# Engineering a nanobody against a Eubacterium XRE family transcriptional regulator

The target was an XRE family transcriptional regulator from Eubacterium.

Target sequence: MFYYNIKESGKRIKELRKAKGLTQEKLSEKIGISCQGLKMIECGINGARIDTFVYLAEVLDTTIDYLVLGRSCMVIDDE

Starting nanobody, numbered sequentially along the chain: EVQLVESGGGLVQPGGSLRLSCTASGMGAIVLKVGWYRQAPGNQRELAATIAINGRLTYADSVKGRFTISRDKNTVYLQMNSLKPEDTAVYYCHLLVSYEGSDVATYWGQGTQVTVSS

Structure prediction before any mutation:
């Protein structure tokens, strides 16, 4: 069952940010929150608000489904 | 473990066309981004074309209007039209995936030589 796991969601944000070559400072600037706020989201201390997830999905070229729930219809299947 | 099988490279004259394909197989993993990077002799590997999980397409400025990336299930295609000598490079299939919901990994194909020469 999928659910909002704040720690896992923070890790997904962090890993996508790193994959795009963005610093926390640059990403926080692009999404309109403080750098400290982003750090706490990535570390799993704080959850993100829904509007923050909207901006994150746009900047990181991803979906809210992936960031929040770790799911997608875009998977590699053996069949 | 993900396996990538690339095909479609070769030698072509300027103005010609090639179609590259890359088929992914293996364990179920979420595809975060898939596409093609290229590396010319003496240069660093650079993005040519990618598709992200949200469907966004990204092209290098040097290939816009000439290259078209598309995906059908586990296979990604790069249609390369109006090829120029500067497109000569090894083209690598690139796959960024997530395992177990958050463990991110990168896979690269073996590389396919594309040579554009008169």
């Amino acid at each position: 069952m999928f659910y909002y796991n704040i720690k896992e969601s923070g890790k997904r944000i962090k890993e996508l940010r790193k994959a795009k070559g963005l610093t926390q400072e640059k990403l926080s600037e692009k999404i309109g929150i403080s750098c400290q706020g982003l750090k706490m989201i990535e570390c799993g201390i704080n959850g993100a608000r829904i509007d923050t997830f909207v901006y994150l999905a746009e900047v990181l070229d991803t979906t809210i489904d992936y960031l929040v729930l770790g799911r997608s219809c875009m998977v590699i299947d053996d069949e | 473990e993900v396996q990538l099988v690339e095909s479609g490279g070769g030698l072509v004259q300027p103005g010609g066309s090639l179609r590259l394909s890359c088929t992914a197989s293996g364990m179920g993993a979420i595809v975060l981004k898939v596409g093609w990077y290229r590396q010319a002799p003496g240069n660093q590997r650079e993005l040519a074309a990618t598709i992200a999980i949200n469907g966004r397409l990204t092209y290098a400025d040097s290939v816009k209007g000439r290259f078209t990336i598309s995906r059908d299930k586990n296979t990604v295609y790069l249609q390369m039209n109006s090829l120029k000598p500067e497109d000569t490079a090894v083209y690598y299939c690139h796959l960024l995936v997530s395992y177990e919901g958050s463990d991110v990994a990168t896979y690269w194909g073996q590389g396919t030589q594309v040579t554009v020469s008169s």

All structures and outcomes here are computed predictions, not laboratory measurements.

## 1. A29->M + I53->L

Engineered into the starting design, A29->M + I53->L roughly preserved predicted binding and was not kept. In CDR1, M29 retained the backbone hydrogen bond to target I76 and also lay against that residue. In CDR2, L53 traded target S72 for M74 and gained a backbone hydrogen bond to D61. Losses elsewhere, including the contacts of binder V2 and A24 with target I76, may have offset these gains.

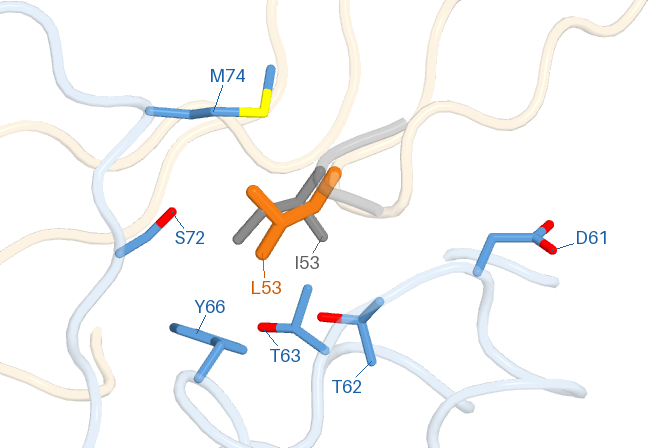
I53->L near target D61, T62, Y66 and M74, with the old side chain gray, the new one orange and target residues blue. These views use one predicted model apiece and draw its polar contacts as dashes; a bond that most other predictions lack is treated as absent in the text.

## 2. L32->Q + I53->N + S102->A + V104->L

As a variant of the starting design, L32->Q + I53->N + S102->A + V104->L was a stronger predicted binder and became the best design so far. Where I53 had only packed, N53 hydrogen-bonded to target T62, S72 and the D61 backbone, suggesting that an amide suits this polar loop. Binder Q32 still met target L16 and Y66. In CDR3, A102 gave up a hydrogen bond to target E8 but reached R12, while L104 added target L16. No single replacement could be credited.

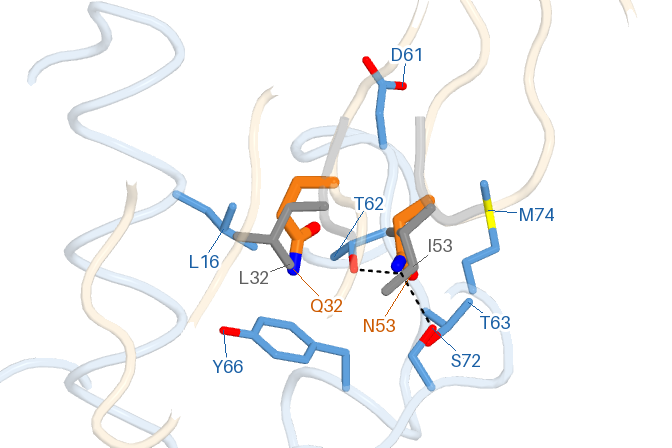
I53->N and L32->Q with target L16, D61, T62, Y66 and S72.

## 3. I30->T + N54->Y

The pair I30->T + N54->Y greatly weakened predicted affinity and was discarded. The variant could not be placed reliably on the target. Previously, binder I30 had rested against target Y66, R71 and S72, and binder N54 against target D61 and T62. Threonine may have offered too little nonpolar surface, or tyrosine too much bulk.

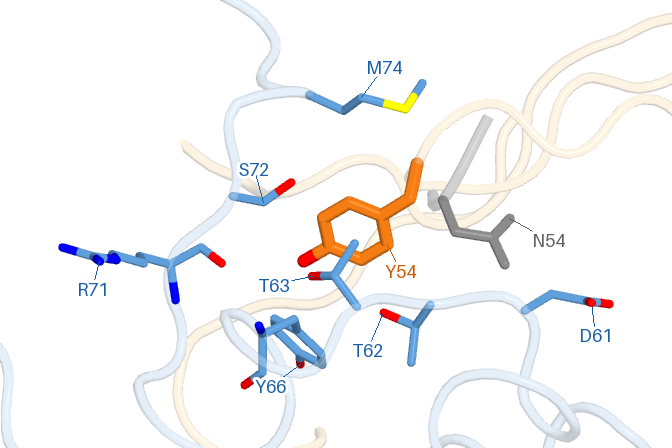
N54->Y, laid onto the earlier design's pose, near target D61, T62 and T63.

## 4. A52->G

With A52->G, predicted binding weakened, so alanine stayed. A52 had sat against target D61, whereas glycine only grazed D61 and M74, and binder A24 lost contact with target I76. The methyl group probably supplied close packing and helped restrain CDR2.

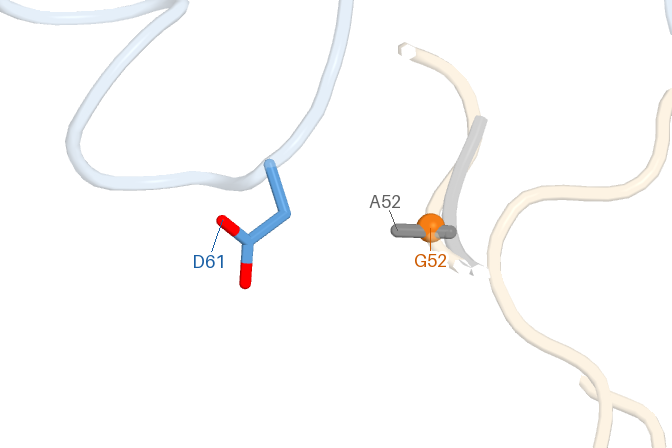
A52->G beside target D61.

## 5. L104->F

The L104->F variant was classed as about neutral for predicted affinity, and leucine was retained. The ring kept leucine's contacts with target E15 and L16 and extended along the helix to A19. Binder Q32 gained a hydrogen bond to target Y66, but binder I30 and S98 lost some packing, so the changes may have cancelled.

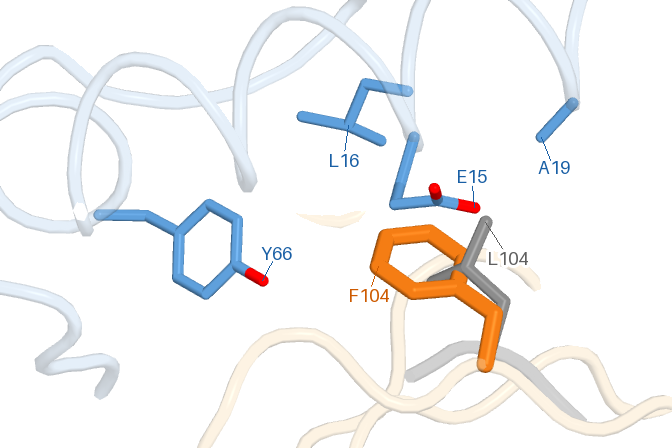
L104->F with target E15, L16, A19 and Y66.

## 6. A29->G

Introduced into the best design so far, A29->G sharply loosened predicted binding and was rejected. The backbone hydrogen bond from position 29 to target I76 disappeared, as did that from binder V31 to target M74. Binder V2 and A24 also came away from target I76. Glycine's flexibility plausibly destabilized the pairing of CDR1 with this target strand.

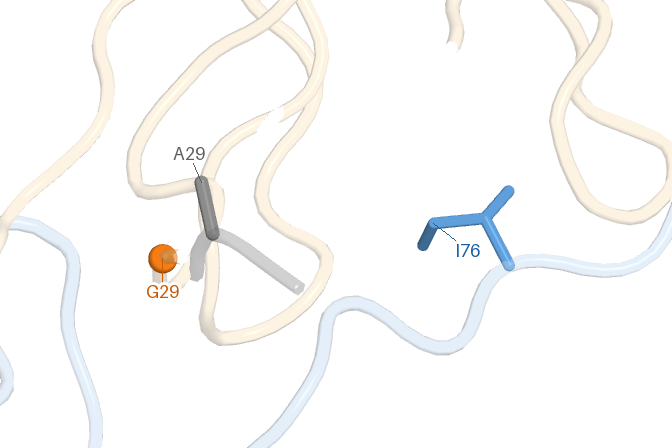
A29->G beside target I76.

## 7. A29->L

The A29->L variant was predicted to bind about as well as the best design so far and was not adopted. Leucine kept the backbone hydrogen bond to target I76. Binder G26 and G28 gained backbone hydrogen bonds, while V2 and I30 lost some packing. Position 29 seemed to contribute mainly through its backbone, with little to gain from a longer side chain.

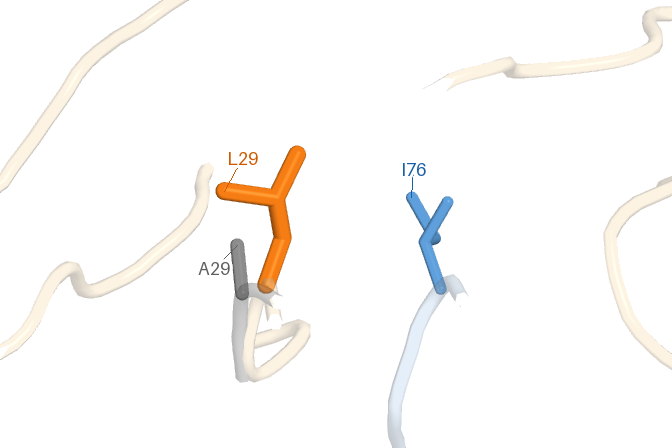
A29->L beside target I76.

## 8. G28->Y

The G28->Y replacement improved predicted affinity and was carried forward. Glycine had scarcely reached target I76, but tyrosine lay against V75. Further contacts formed along the strand: binder V31 with target V75, binder I51 with target M74, and binder L95 with target I76. The ring may have both covered nonpolar surface and seated the strand more snugly.

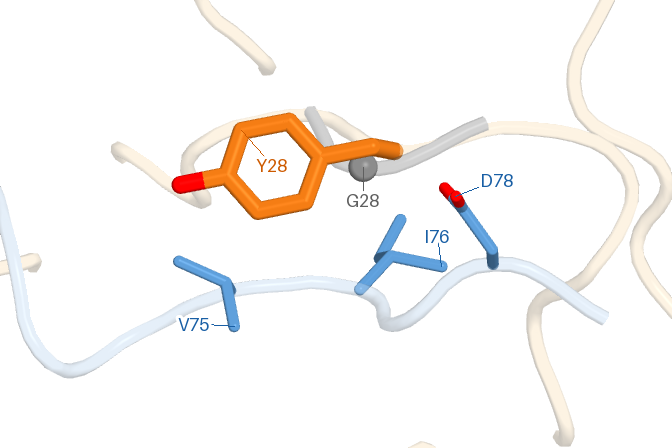
G28->Y with target V75, I76 and D78.

## 9. Y28->T + V31->I + N53->S + D103->Q

With Y28->T + V31->I + N53->S + D103->Q, modelled binding weakened, and none was kept. T28 exchanged packing against target V75 for a hydrogen bond to the D78 backbone. The shorter S53 no longer bonded to target S72, and Q103 lost the salt bridge to target K11, while I31 kept valine's partners. The cost could not be assigned to any one replacement.

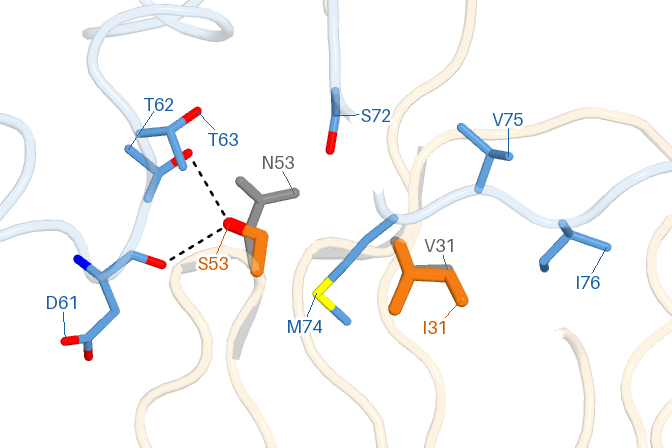
N53->S and V31->I with target D61, T62, S72, M74, V75 and I76.

## 10. L95->D

The prediction classed L95->D as strongly affinity-reducing, so leucine stayed. L95 had contacted target I76 from CDR3, and no dependable arrangement of the complex emerged with aspartate. A likely reason is the cost of stripping water from a carboxylate beside a nonpolar side chain.

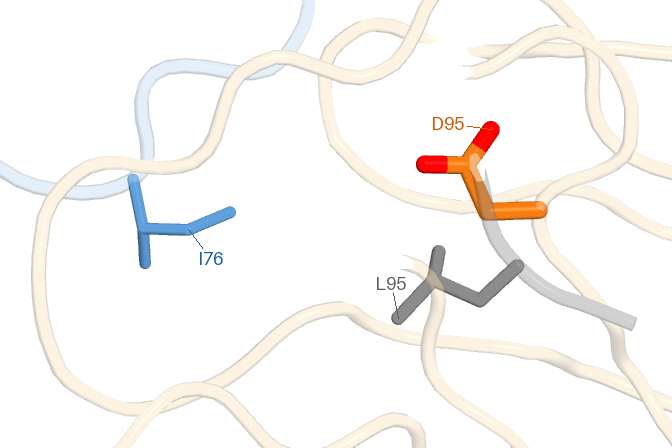
L95->D beside target I76.

## 11. Y28->A + A29->Y + R56->T + G101->T

Built into the best design so far, Y28->A + A29->Y + R56->T + G101->T greatly loosened predicted binding and was dropped. The modelled complex was too uncertain to reveal new contacts. The replacements removed the ring that had covered target V75 and the charge that had paired with target E58 and D61. They also enlarged residues whose backbones had bonded to target I76 and K11. Any of these changes could have contributed.

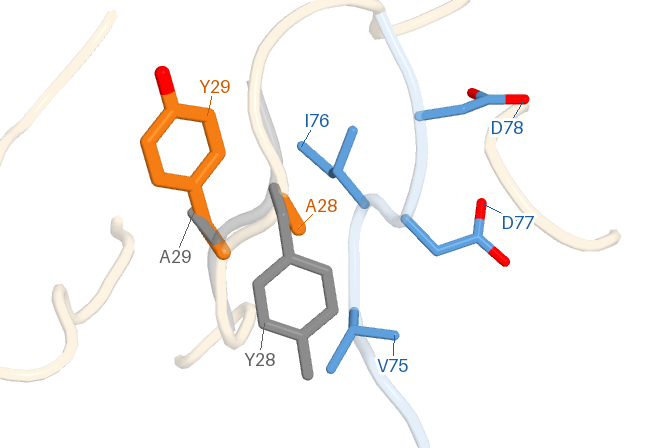
Y28->A and A29->Y with target V75, I76, D77 and D78.

## 12. V34->I + R56->K

As a variant of the best design so far, V34->I + R56->K was a weaker predicted binder and was set aside. Position 34 only brushed target M74 with either side chain. R56 had formed salt bridges with target E58 and D61, whereas lysine reached only D61. Arginine's broad guanidinium group probably spans these acids better, although an effect of I34 could not be excluded.

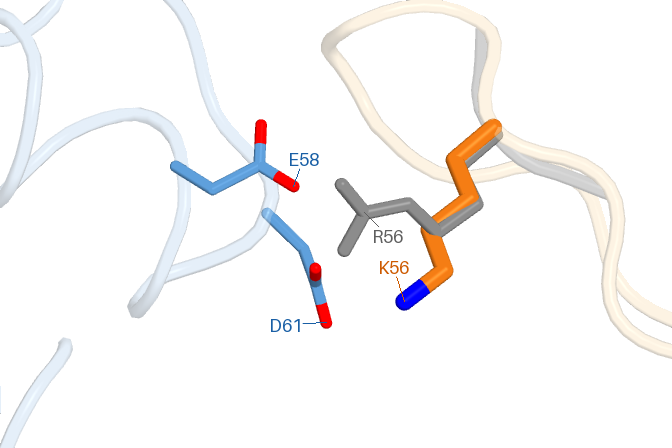
R56->K with target E58 and D61.

## 13. N53->F

The N53->F replacement severely weakened predicted affinity and was not kept. No trustworthy binding geometry remained. Asparagine had hydrogen-bonded to target T62 and S72, which a phenyl ring cannot do, and the larger side chain may also have crowded the backbone pairing with target D61.

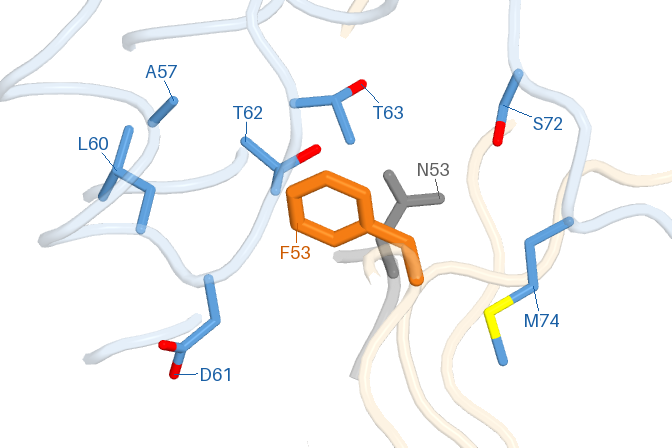
N53->F, laid onto the earlier design's pose, among target D61, T62, T63, S72 and M74.

## 14. Q32->L + D103->T

With Q32->L + D103->T, predicted binding improved, and this variant became the best design so far. The contacts did not explain the gain. The restored L32 touched target Y66, but neither it nor binder L104 now packed against target L16, and T103 gave up the salt bridge to target K11. That bridge was apparently dispensable in this setting.

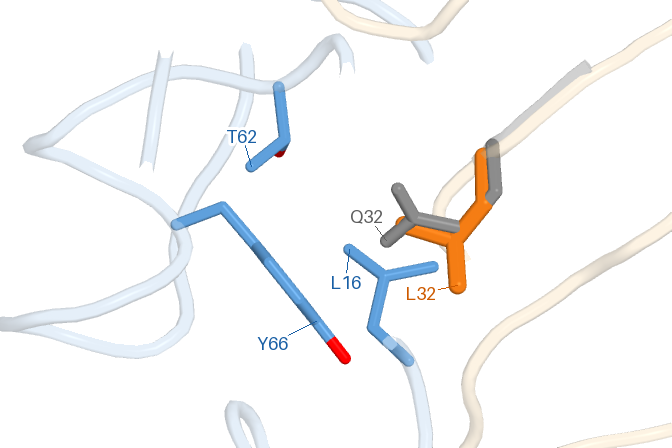
Q32->L with target L16, T62 and Y66.

## 15. G26->F + L32->M + A102->Y + L104->F

The G26->F + L32->M + A102->Y + L104->F variant was predicted to be strongly affinity-reducing and was discarded. Its position on the target was unresolved. F104 had been tolerated alone in an earlier design, which cast suspicion on the others. Rings may not have fitted where G26 had skimmed target D78 or A102 had met target K11 and R12, or methionine may have sat less well against target Y66.

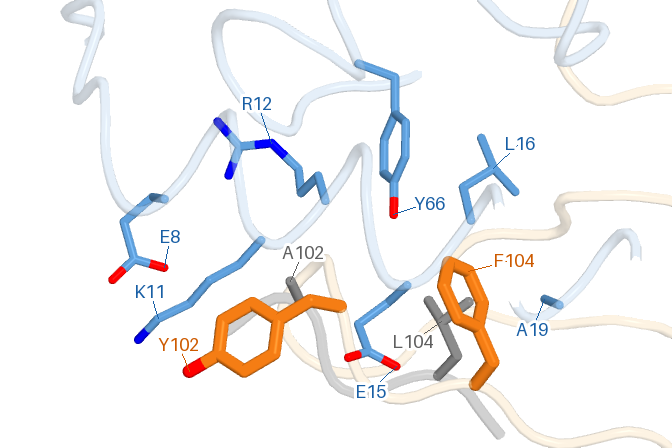
A102->Y and L104->F with target K11, R12, E15, L16 and A19.

## 16. Y28->N + N53->T

Engineered into the best design so far, Y28->N + N53->T loosened predicted binding and was not retained. N28 bonded to the backbone of target D78 instead of covering V75. T53 kept the backbone pairing with target D61 but lost the hydrogen bonds to T62 and S72. The result echoed variant 9, although again the effects of the two positions could not be separated.

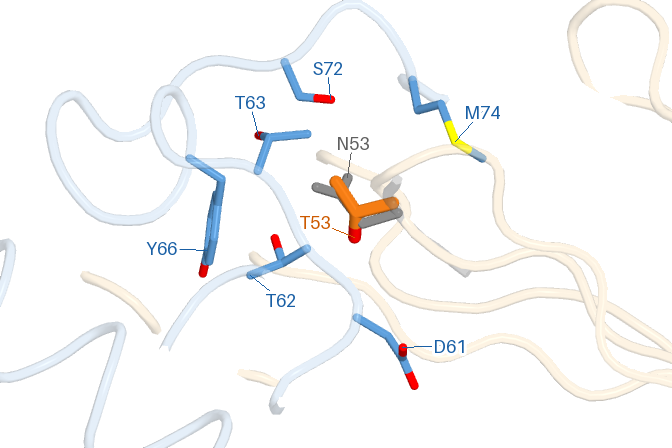
N53->T with target D61, T62 and S72.

## 17. I30->L + A102->G

The I30->L + A102->G variant was a weaker predicted binder than the best design so far and was rejected. L30 kept contact with target Y66, R71 and S72, but G102 lost alanine's packing against target K11 and R12. Despite some new contacts elsewhere, binder N53 lost its hydrogen bonds to target D61 and S72. Leucine's different branching may have shifted CDR2, or glycine may have slackened CDR3.

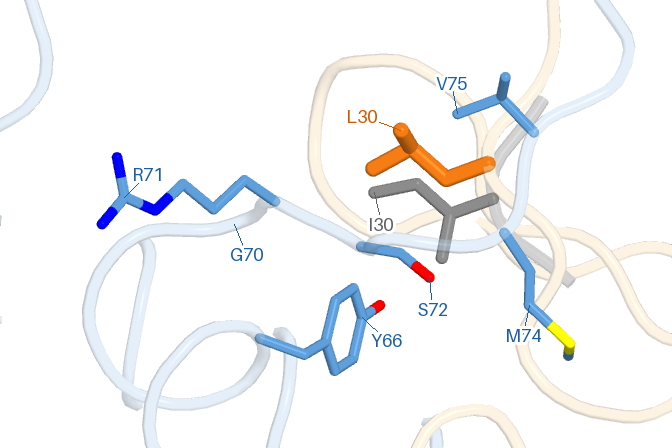
I30->L with target Y66, R71 and S72.

## The final design and what the target favors

Variant 14 was the best overall, with a confidently modelled interface and far better predicted binding than the starting design. It carried G28->Y + I53->N + S102->A + D103->T + V104->L, position 32 having returned to leucine.

Final sequence: EVQLVESGGGLVQPGGSLRLSCTASGMYAIVLKVGWYRQAPGNQRELAATIANNGRLTYADSVKGRFTISRDKNTVYLQMNSLKPEDTAVYYCHLLVSYEGATLATYWGQGTQVTVSS

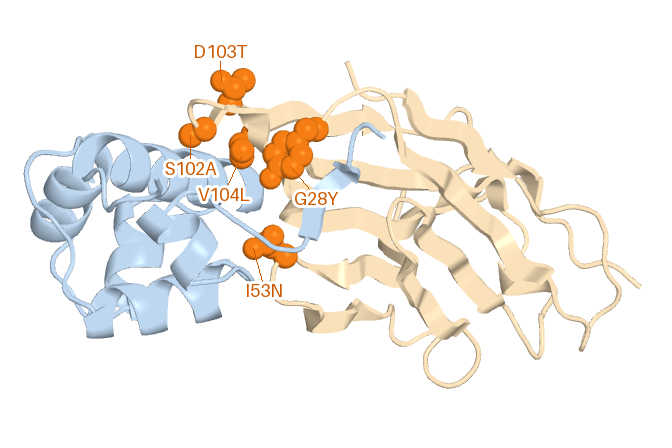
The final complex, with the target pale blue, the binder pale orange and side chains that differ from the start shown as orange spheres.

Along the target strand from M74 to I76, the predictions favored backbone pairing surrounded by nonpolar packing. Binder A29 and V31 supplied the hydrogen bonds, an aromatic Y28 covered target V75, and a hydrophobic L95 met target I76. Binder position 29 also accepted leucine, without benefit.

Around target E58, D61, T62 and S72, the favored chemistry was polar: a compact, hydrogen-bonding asparagine at binder position 53 and an arginine at 56 to span the acids, supported by alanine at 52. Target Y66 was met by the binder's aliphatic I30 and L32 and a hydrogen bond from S98. Against the target helix bearing K11, R12 and E15, the best design placed a small A102 and a hydrophobic L104, with no need for an acid at 103.

The predictions argued most clearly against glycine at binder position 29 or 52, a negative charge at 95 and a bulky nonpolar ring at 53. Smaller residues at 28, shorter polar ones at 53, and replacements of I30 or R56 also fared poorly, though only ever alongside other changes.